Side-chain swaps in a minibinder against NfuA

The target is the Fe/S biogenesis protein NfuA from Ruthia magnifica subsp. Calyptogena magnifica.

Target sequence: MFDITDEAKVYVADLFAQQDEKDLGLKVDVEKAGTPAAVVTFNFCFPKELSKTYKKFEYEGFYAYIDELNFEYLKDSEVALKDAGTGKKLTITAPNTKGKEPKEDAPLEEKIKYVIAANINPGLASHGGFVELVEITKHMDVILNFGGGCQGCSSVKSTLEQGVEAQLKMSFPEIKSVRDVTDHSNTDNAYI

Starting binder sequence: GLEKEFKKFERDVIEAANKLKGEKKKKEVEKAAEEFKKRLEKEGFEPEFTNKNPFDDYGNFIVDVKKKDRKIRLLLFIVANEDDN

Folding the sequences together gives this model.
Amino acid sequence: MFDITDEAKVYVADLFAQQDEKDLGLKVDVEKAGTPAAVVTFNFCFPKELSKTYKKFEYEGFYAYIDELNFEYLKDSEVALKDAGTGKKLTITAPNTKGKEPKEDAPLEEKIKYVIAANINPGLASHGGFVELVEITKHMDVILNFGGGCQGCSSVKSTLEQGVEAQLKMSFPEIKSVRDVTDHSNTDNAYI
Amino acid sequence: GLEKEFKKFERDVIEAANKLKGEKKKKEVEKAAEEFKKRLEKEGFEPEFTNKNPFDDYGNFIVDVKKKDRKIRLLLFIVANEDDN
């Protein structure tokens, strides 16, 4: 699973002791697990509102709740307490949160998916948006689905689509064009 | 309720951390914290932040939330992964 140093355990237990809610627990999550944008978060939580996949772990002075879907990403991790200027902070060493970069000889589809997850979608998250790969045609047209907040603002969407195409072509010069699966105007001459 | 508002705050902070750096991240997180505070006050809670921004302070973003005589502590860390560089 993951490990917590004795110093960090004491620190967390003290935070729980300073409040009145008995049913509070510590939720440990991996946001965007298996991608280069993976982030570990620690949050107090109300355990009864957690999904059924969360498992409960008992520590002295608190319970931790970890989604079993994230167990592989937290393997060989350690939570520690580090001095940070005027205070202390929790840190983690988590070697497995981000997944693996495809090898140079991997299929183009795998390499494009990785660049989307690693470099493109983190930039789109400011609008609550994302893209996903739909297909790569025989003619090296990359067909994307722009989802979430990217669909809600046409002027911002056009600028983001141009940026996405530029990034993909920089990484993969063999790409001829990038287009939105739902909007043929975005596959027009601006991306060739 | 409190959990719903905290989940929205958490998501806003995580999105800022994923897309922004430096002063832009700090400002976006402060905006999210102020919106969270306002929404909690609208629902009758009395939120008290121990700091304004988890990325300015070394690791401890704690919100004490009172309603009537109950105090609930919410903790949000975006934890630096030492393996990230």
């Amino acid at each position: 699973m993951f490990d917590i140093t004795d110093e960090a355990k004491v620190y967390v237990a003290d935070l729980f002791a300073q409040q009145d809610e008995k049913d509070l627990g510590l939720k440990v999550d991996v946001e965007k697990a298996g991608t280069p944008a993976a982030v570990v978060t620690f949050n107090f939580c109300f355990p009864k509102e957690l999904s059924k996949t969360y498992k409960k772990f008992e520590y002295e002075g608190f319970y931790a709740y970890i989604d079993e879907l994230n167990f592989e990403y937290l393997k060989d991790s350690e939570v520690a307490l580090k001095d940070a200027g005027t205070g202390k902070k929790l840190t983690i060493t988590a070697p497995n949160t981000k997944g693996k970069e495809p090898k140079e000889d991997a299929p183009l589809e795998e390499k494009i998916k990785y660049v989307i997850a690693a470099n493109i979608n983190p930039g789109l998250a400011s609008h609550g948006g994302f893209v996903e790969l739909v297909e790569i045609t025989k003619h090296m047209d990359v067909i994307l689905n722009f989802g979430g907040g990217c669909q809600g603002c046409s002027s911002v969407k056009s600028t983001l689509e141009q940026g996405v195409e530029a990034q993909l072509k920089m990484s993969f010069p063999e790409i001829k064009s990038v287009r939105d699966v739902t909007d043929h105007s975005n596959t027009d001459n601006a991306y060739i | 309720g409190l959990e719903k508002e905290f989940k929205k705050f958490e998501r806003d902070v995580i999105e800022a951390a994923n897309k922004l750096k430096g002063e832009k991240k700090k400002k976006e997180v402060e905006k999210a914290a102020e919106e969270f505070k306002k929404r909690l006050e609208k629902e009758g809670f009395e939120p008290e932040f121990t700091n304004k921004n988890p990325f300015d302070d070394y690791g401890n973003f704690i919100v004490d939330v009172k309603k009537k005589d109950r105090k609930i502590r919410l903790l949000l860390f975006i934890v630096a992964n030492e393996d990230d560089n």

Nothing here is measured; every structure and every effect on binding is a computed prediction.

With N18L/N60V applied to the starting binder, affinity for the target will probably increase. In the binder's first helix, Asn18 rests against target Lys32, and Leu18 keeps that contact while also reaching Val39. Binder position 60, in the second strand, has no consistent contact either way. A better nonpolar fit at position 18 is a plausible reason, though the swaps are not tested separately. This variant becomes the baseline, the best design so far, on which further swaps are made.

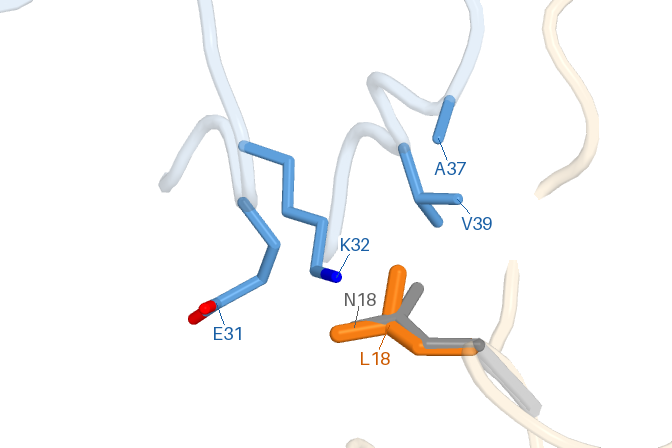
N18L, with the old side chain overlaid in gray, the new one in orange, and target Glu31, Lys32, Ala37 and Val39 in blue. Each close-up shows one of several predicted models, with close polar atoms joined by dashes; some don't hold up in repeat predictions, and the text doesn't count them.

For the L20A/E48K variant, the predicted strength of binding shrinks. The binder's loop residue Leu20 only grazes target Gly128, and alanine loses even that, while position 48 in the first strand stays off the target. The binder shifts, and its Glu10 loses a salt bridge to target Lys27. The local contacts hardly explain that movement, so the effect may be indirect. Neither swap is kept.

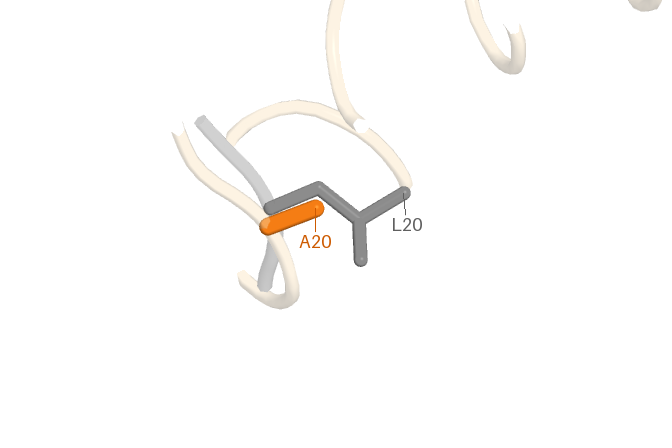
L20A, with the old binder overlaid on the new pose and no target residue near enough to draw.

Due to K21I/I72Y, the modelled interaction is badly undermined. In the baseline, binder Lys21 lies in a loop against target Ala125, and binder Ile72, in the third strand, touches target Glu21. The variant cannot be placed reliably on the target, so there are no new contacts to interpret. Either the lost charge or the bulkier ring could be responsible. The baseline stands.

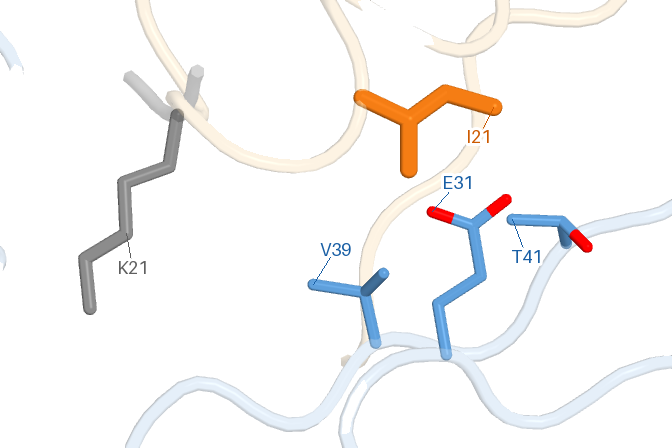
K21I, with the old binder overlaid on the new pose and target Glu31, Val39 and Thr41 drawn.

With F55G/A80P, affinity is expected to increase. Binder Ala80, just past the third strand, only brushes target Ile92, whereas Pro80 makes a backbone hydrogen bond to it. Binder Lys71 also pairs with the backbone of target Asp20, so two bonds lost in the first variant return. Proline restricts the backbone and may hold its own carbonyl ready for pairing. Binder loop position 55 has no steady contact before or after, but glycine could contribute indirectly. Both swaps enter the baseline.

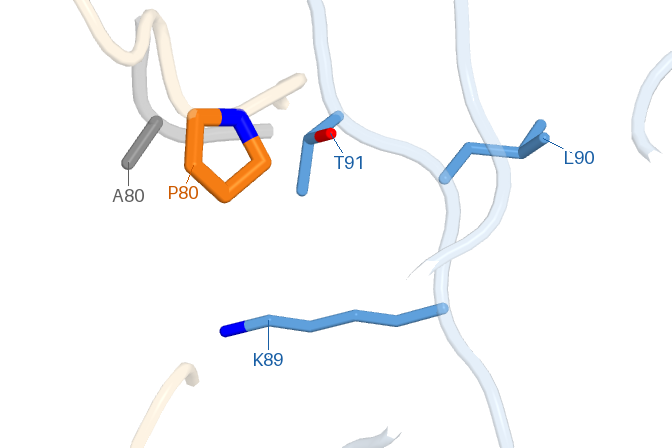
A80P beside target Lys89, Leu90 and Thr91.

For the E46R/P80A variant, computed binding strength shrinks sharply. Returning to alanine costs binder position 80 its hydrogen bond to target Ile92, and binder Lys71 again loses its pairing with target Asp20. Position 46, in the binder's first strand, stays off the interface with either charge. This supports a role for the proline without clearing the arginine, and both swaps are dropped.

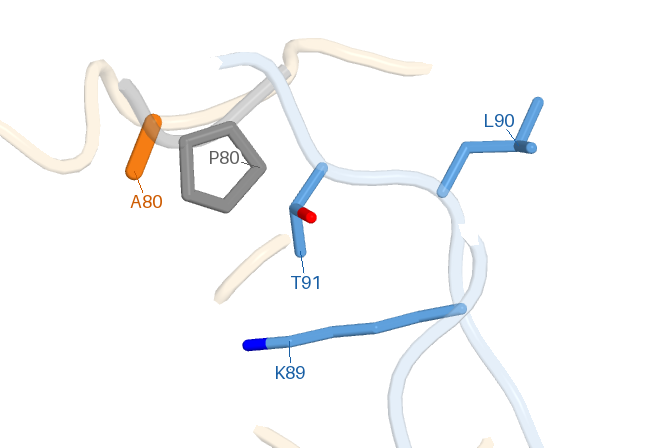
P80A beside target Lys89, Leu90 and Thr91.

Due to R73E/E82R, the predicted interaction is severely weakened. Arg73, in the binder's third strand, hydrogen bonds to target Gln18 and the backbone of Leu15, and lies against Gln19 and Phe44. The shorter glutamate engages only Gln19. In the binder's tail, Glu82 pairs with the backbone of target Ile92, but Arg82 sits against Thr93 and Pro95 instead. The binder moves, plausibly because two attachment points are disturbed at once. The baseline is unchanged.

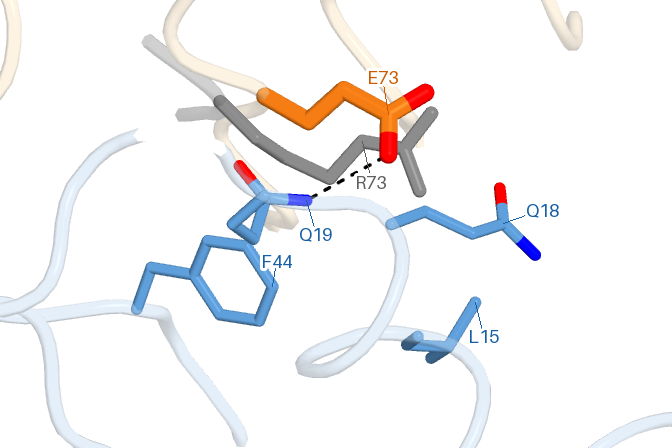
R73E with target Leu15, Gln18, Gln19 and Phe44.

In the case of E10K/P80A, affinity will probably decrease a great deal. Glu10, in the binder's first helix, hydrogen bonds to target Asn43 in the baseline, and binder Pro80 bonds to target Ile92. No trustworthy complex emerges for the variant. Lysine might be repelled by nearby target Lys27, but removing the proline has already accompanied a large loss, so the charge reversal cannot be singled out. Neither swap stays.

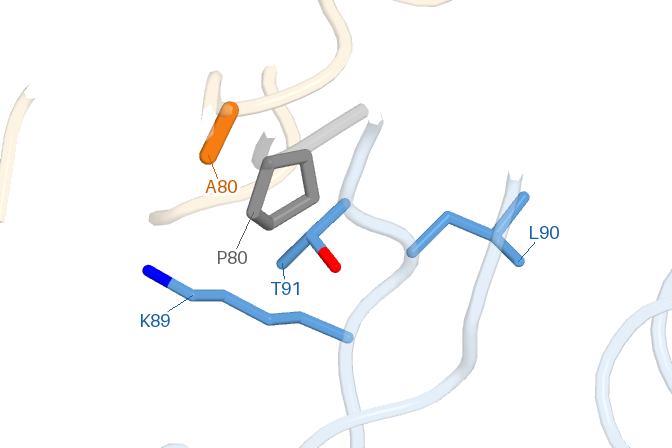
P80A with target Lys89, Leu90 and Thr91 drawn.

For the P80A/N81D variant, modelled binding weakens. Binder Asn81 lies against target Ile92 and Ala94 and hydrogen bonds to the latter's backbone. After the swaps, neither binder position holds on to the target, and the binder sits differently. Aspartate lacks the side-chain hydrogen bond donor of asparagine, which may add to any cost of losing the proline. The baseline keeps Pro80 and Asn81.

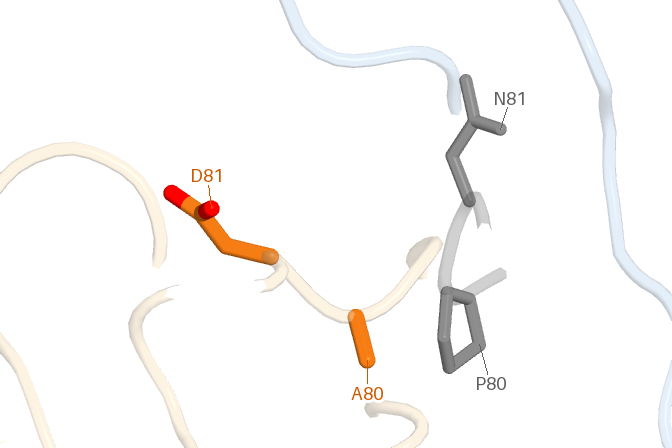
P80A/N81D, with the old binder overlaid on the new pose and no target residue in drawing range.

Due to L75G/V79L, the predicted interaction is reinforced. Both positions are in the binder's third strand. Gly75 gives up leucine's contacts with target Phe42, Asn43 and Phe44 but keeps the backbone bond to Phe44. Leu79 retains valine's backbone bond to target Val40 and its contacts with Val40, Phe42 and Ile92, while trading Thr41 and Thr91 for Leu90. The longer side chain may fill this hydrophobic patch better, or glycine may ease crowding. Both are carried forward.

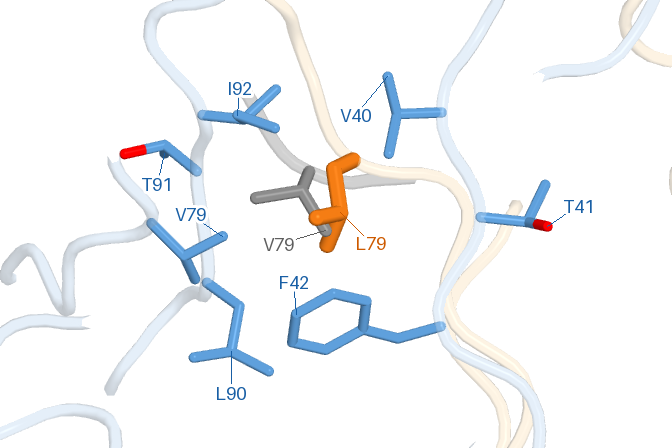
V79L among target Val40, Thr41, Phe42, Val79, Leu90, Thr91 and Ile92.

With K71A/L79E, affinity will probably fall steeply. Binder Lys71 hydrogen bonds to target Gln18 and Asp20, partly through backbone atoms that alanine also has, while binder Leu79 occupies the hydrophobic patch. The variant has no dependable binding arrangement. Burying a carboxylate among nonpolar side chains is costly, which makes L79E the likelier culprit, though that is an inference. The baseline holds.

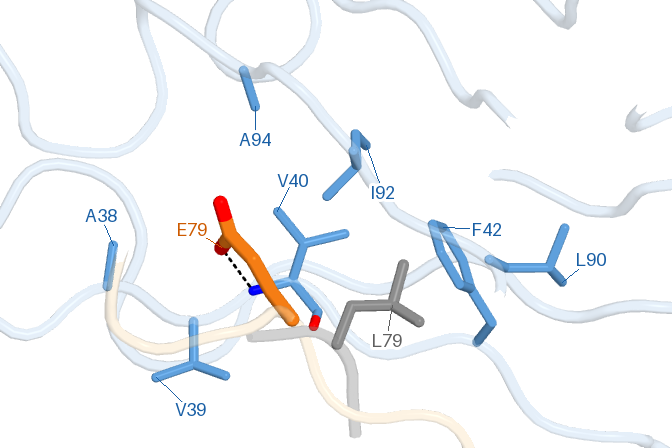
L79E with target Ala38, Val39, Val40, Phe42, Leu90, Ile92 and Ala94.

For the E3A/G75L variant, the expected strength of binding shrinks. Glu3, in the binder's first helix, leans on target Phe46 and Glu49, and alanine reaches neither. Binder Leu75 keeps the backbone bond to target Phe44 and adds contacts with Leu15 and Phe16, yet binder Glu10 loses its salt bridge to target Lys27. Added contact on the strand may not compensate for a looser helix. Both swaps are discarded.

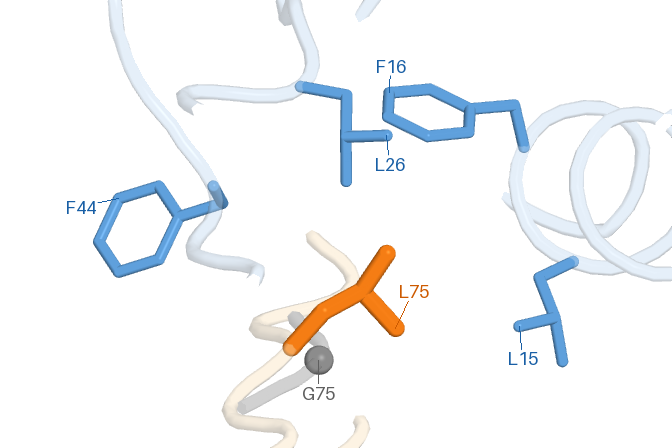
G75L with target Leu15, Phe16, Leu26 and Phe44.

After E3W/D56W, the computed interaction is essentially undisturbed. Binder Trp3 retains the contacts with target Phe46 and Glu49, adds Cys45, and removes a negative charge from beside Glu49. In a binder loop, Asp56 has a salt bridge to target Lys89, whereas Trp56 finds no lasting partner. A gain and a loss may cancel, or both may be unimportant. The baseline stays as it is.

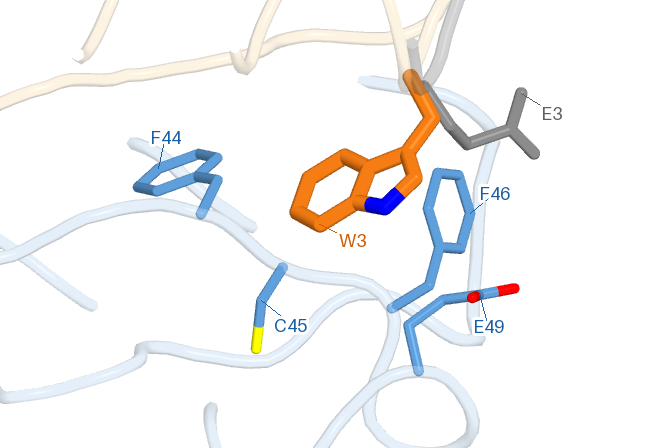
E3W beside target Phe44, Cys45, Phe46 and Glu49.

In the case of E10Y/E82I, affinity is predicted to decrease. Binder Tyr10 hydrogen bonds to target Glu31 and Thr41, but forfeits glutamate's salt bridge to Lys27 and hydrogen bond to Asn43. Binder Ile82 preserves both the contact with target Thr91 and the backbone bond to Ile92. Suspicion therefore falls more on position 10, especially as other contacts along that helix disappear. Neither swap is adopted.

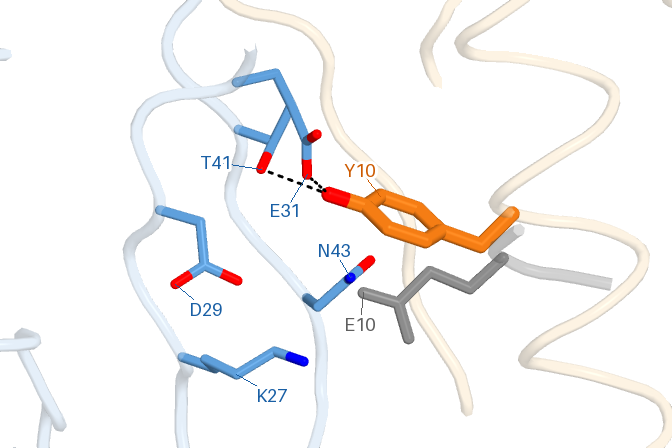
E10Y with target Lys27, Asp29, Glu31, Thr41 and Asn43.

For the A17F/K52L variant, the modelled strength of binding grows. Neither binder position, 17 in the first helix or 52 in the first strand, has a steady target contact before or after. Elsewhere, binder Phe6 gains contact with target Asn43, and binder Tyr58 with target Ala84 and Lys89, while binder Leu18 leaves target Val39. The more hydrophobic residues might adjust the binder's own packing, but the contacts do not settle the cause. Both join the baseline.

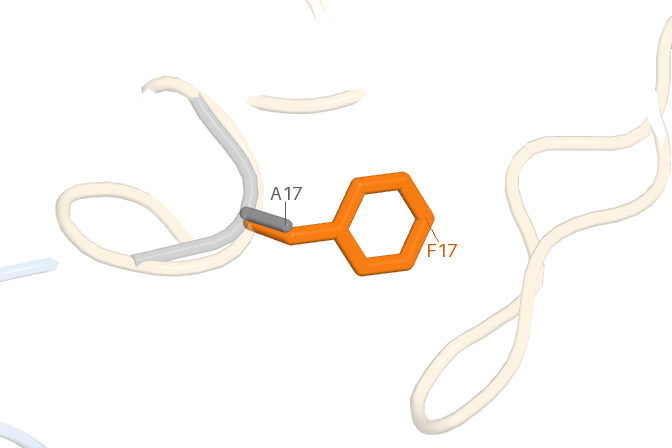
A17F, with the old binder overlaid on the new pose and no target residue close enough to show.

After K19S/D83N, the predicted interaction is about the same. Binder position 19, at the end of the first helix, skims target Ala125 as either residue, and also Ser126 as serine. In the binder's tail, Asn83 lies against target Thr93, Ala94 and Pro95 just as aspartate does, suggesting that charge matters little there. These swaps are not kept.

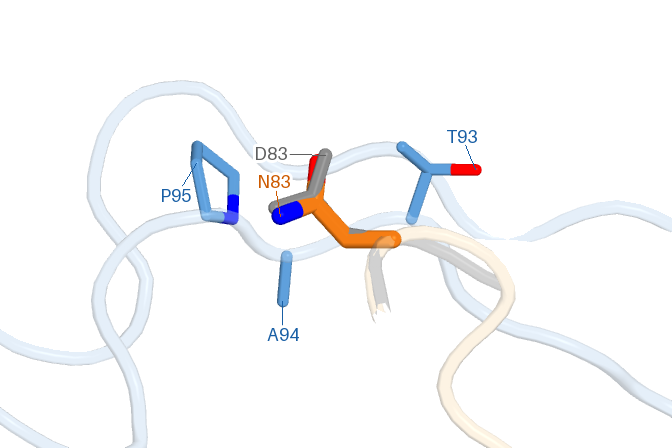
D83N beside target Thr93, Ala94 and Pro95.

The best design overall is the baseline reached with A17F/K52L. It carries A17F/N18L/K52L/F55G/N60V/L75G/V79L/A80P, has a confidently modelled interface, and is predicted to bind far better than the starting binder.

Final binder sequence: GLEKEFKKFERDVIEAFLKLKGEKKKKEVEKAAEEFKKRLEKEGFEPEFTNLNPGDDYGVFIVDVKKKDRKIRLGLFILPNEDDN

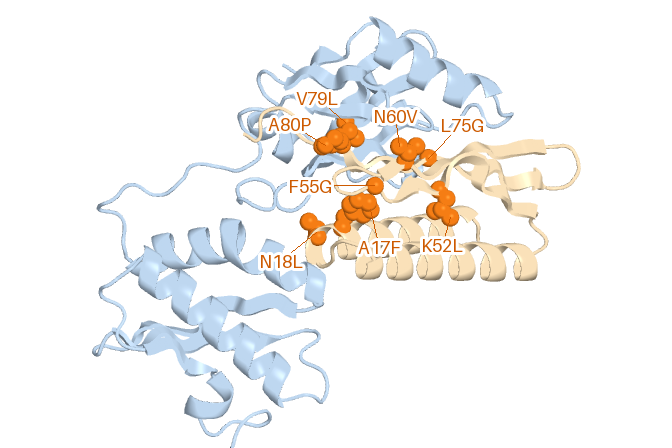
The final complex, with the target in pale blue, the binder in pale orange, and side chains that differ from the start as orange spheres.

For this target, the predictions favor a binder whose third strand and tail pair with the target's backbone: binder Lys71 with target Asp20, Gly75 with Phe44, Phe77 with Phe42, Leu79 with Val40, and Pro80 and Glu82 with Ile92. Along that stretch of the binder, they favor a long hydrogen bond donor at 73, leucine in the hydrophobic patch at 79, proline at 80 and a neutral amide at 81. Position 75 can do without a side chain, at least alongside Leu79.

On the binder's first helix, they favor a residue at 3 large enough to reach target Phe46, glutamate at 10 facing target Lys27 and Asn43, and leucine at 18. Hydrophobic residues at binder positions 17 and 52 also accompany a gain. Since every swap is tested with a partner, these individual preferences remain inferences. The changes to avoid in the binder are a negative charge at 73, 79 or 81, a positive one at 10 or 82, the K21I/I72Y pair, and a return to alanine at 80.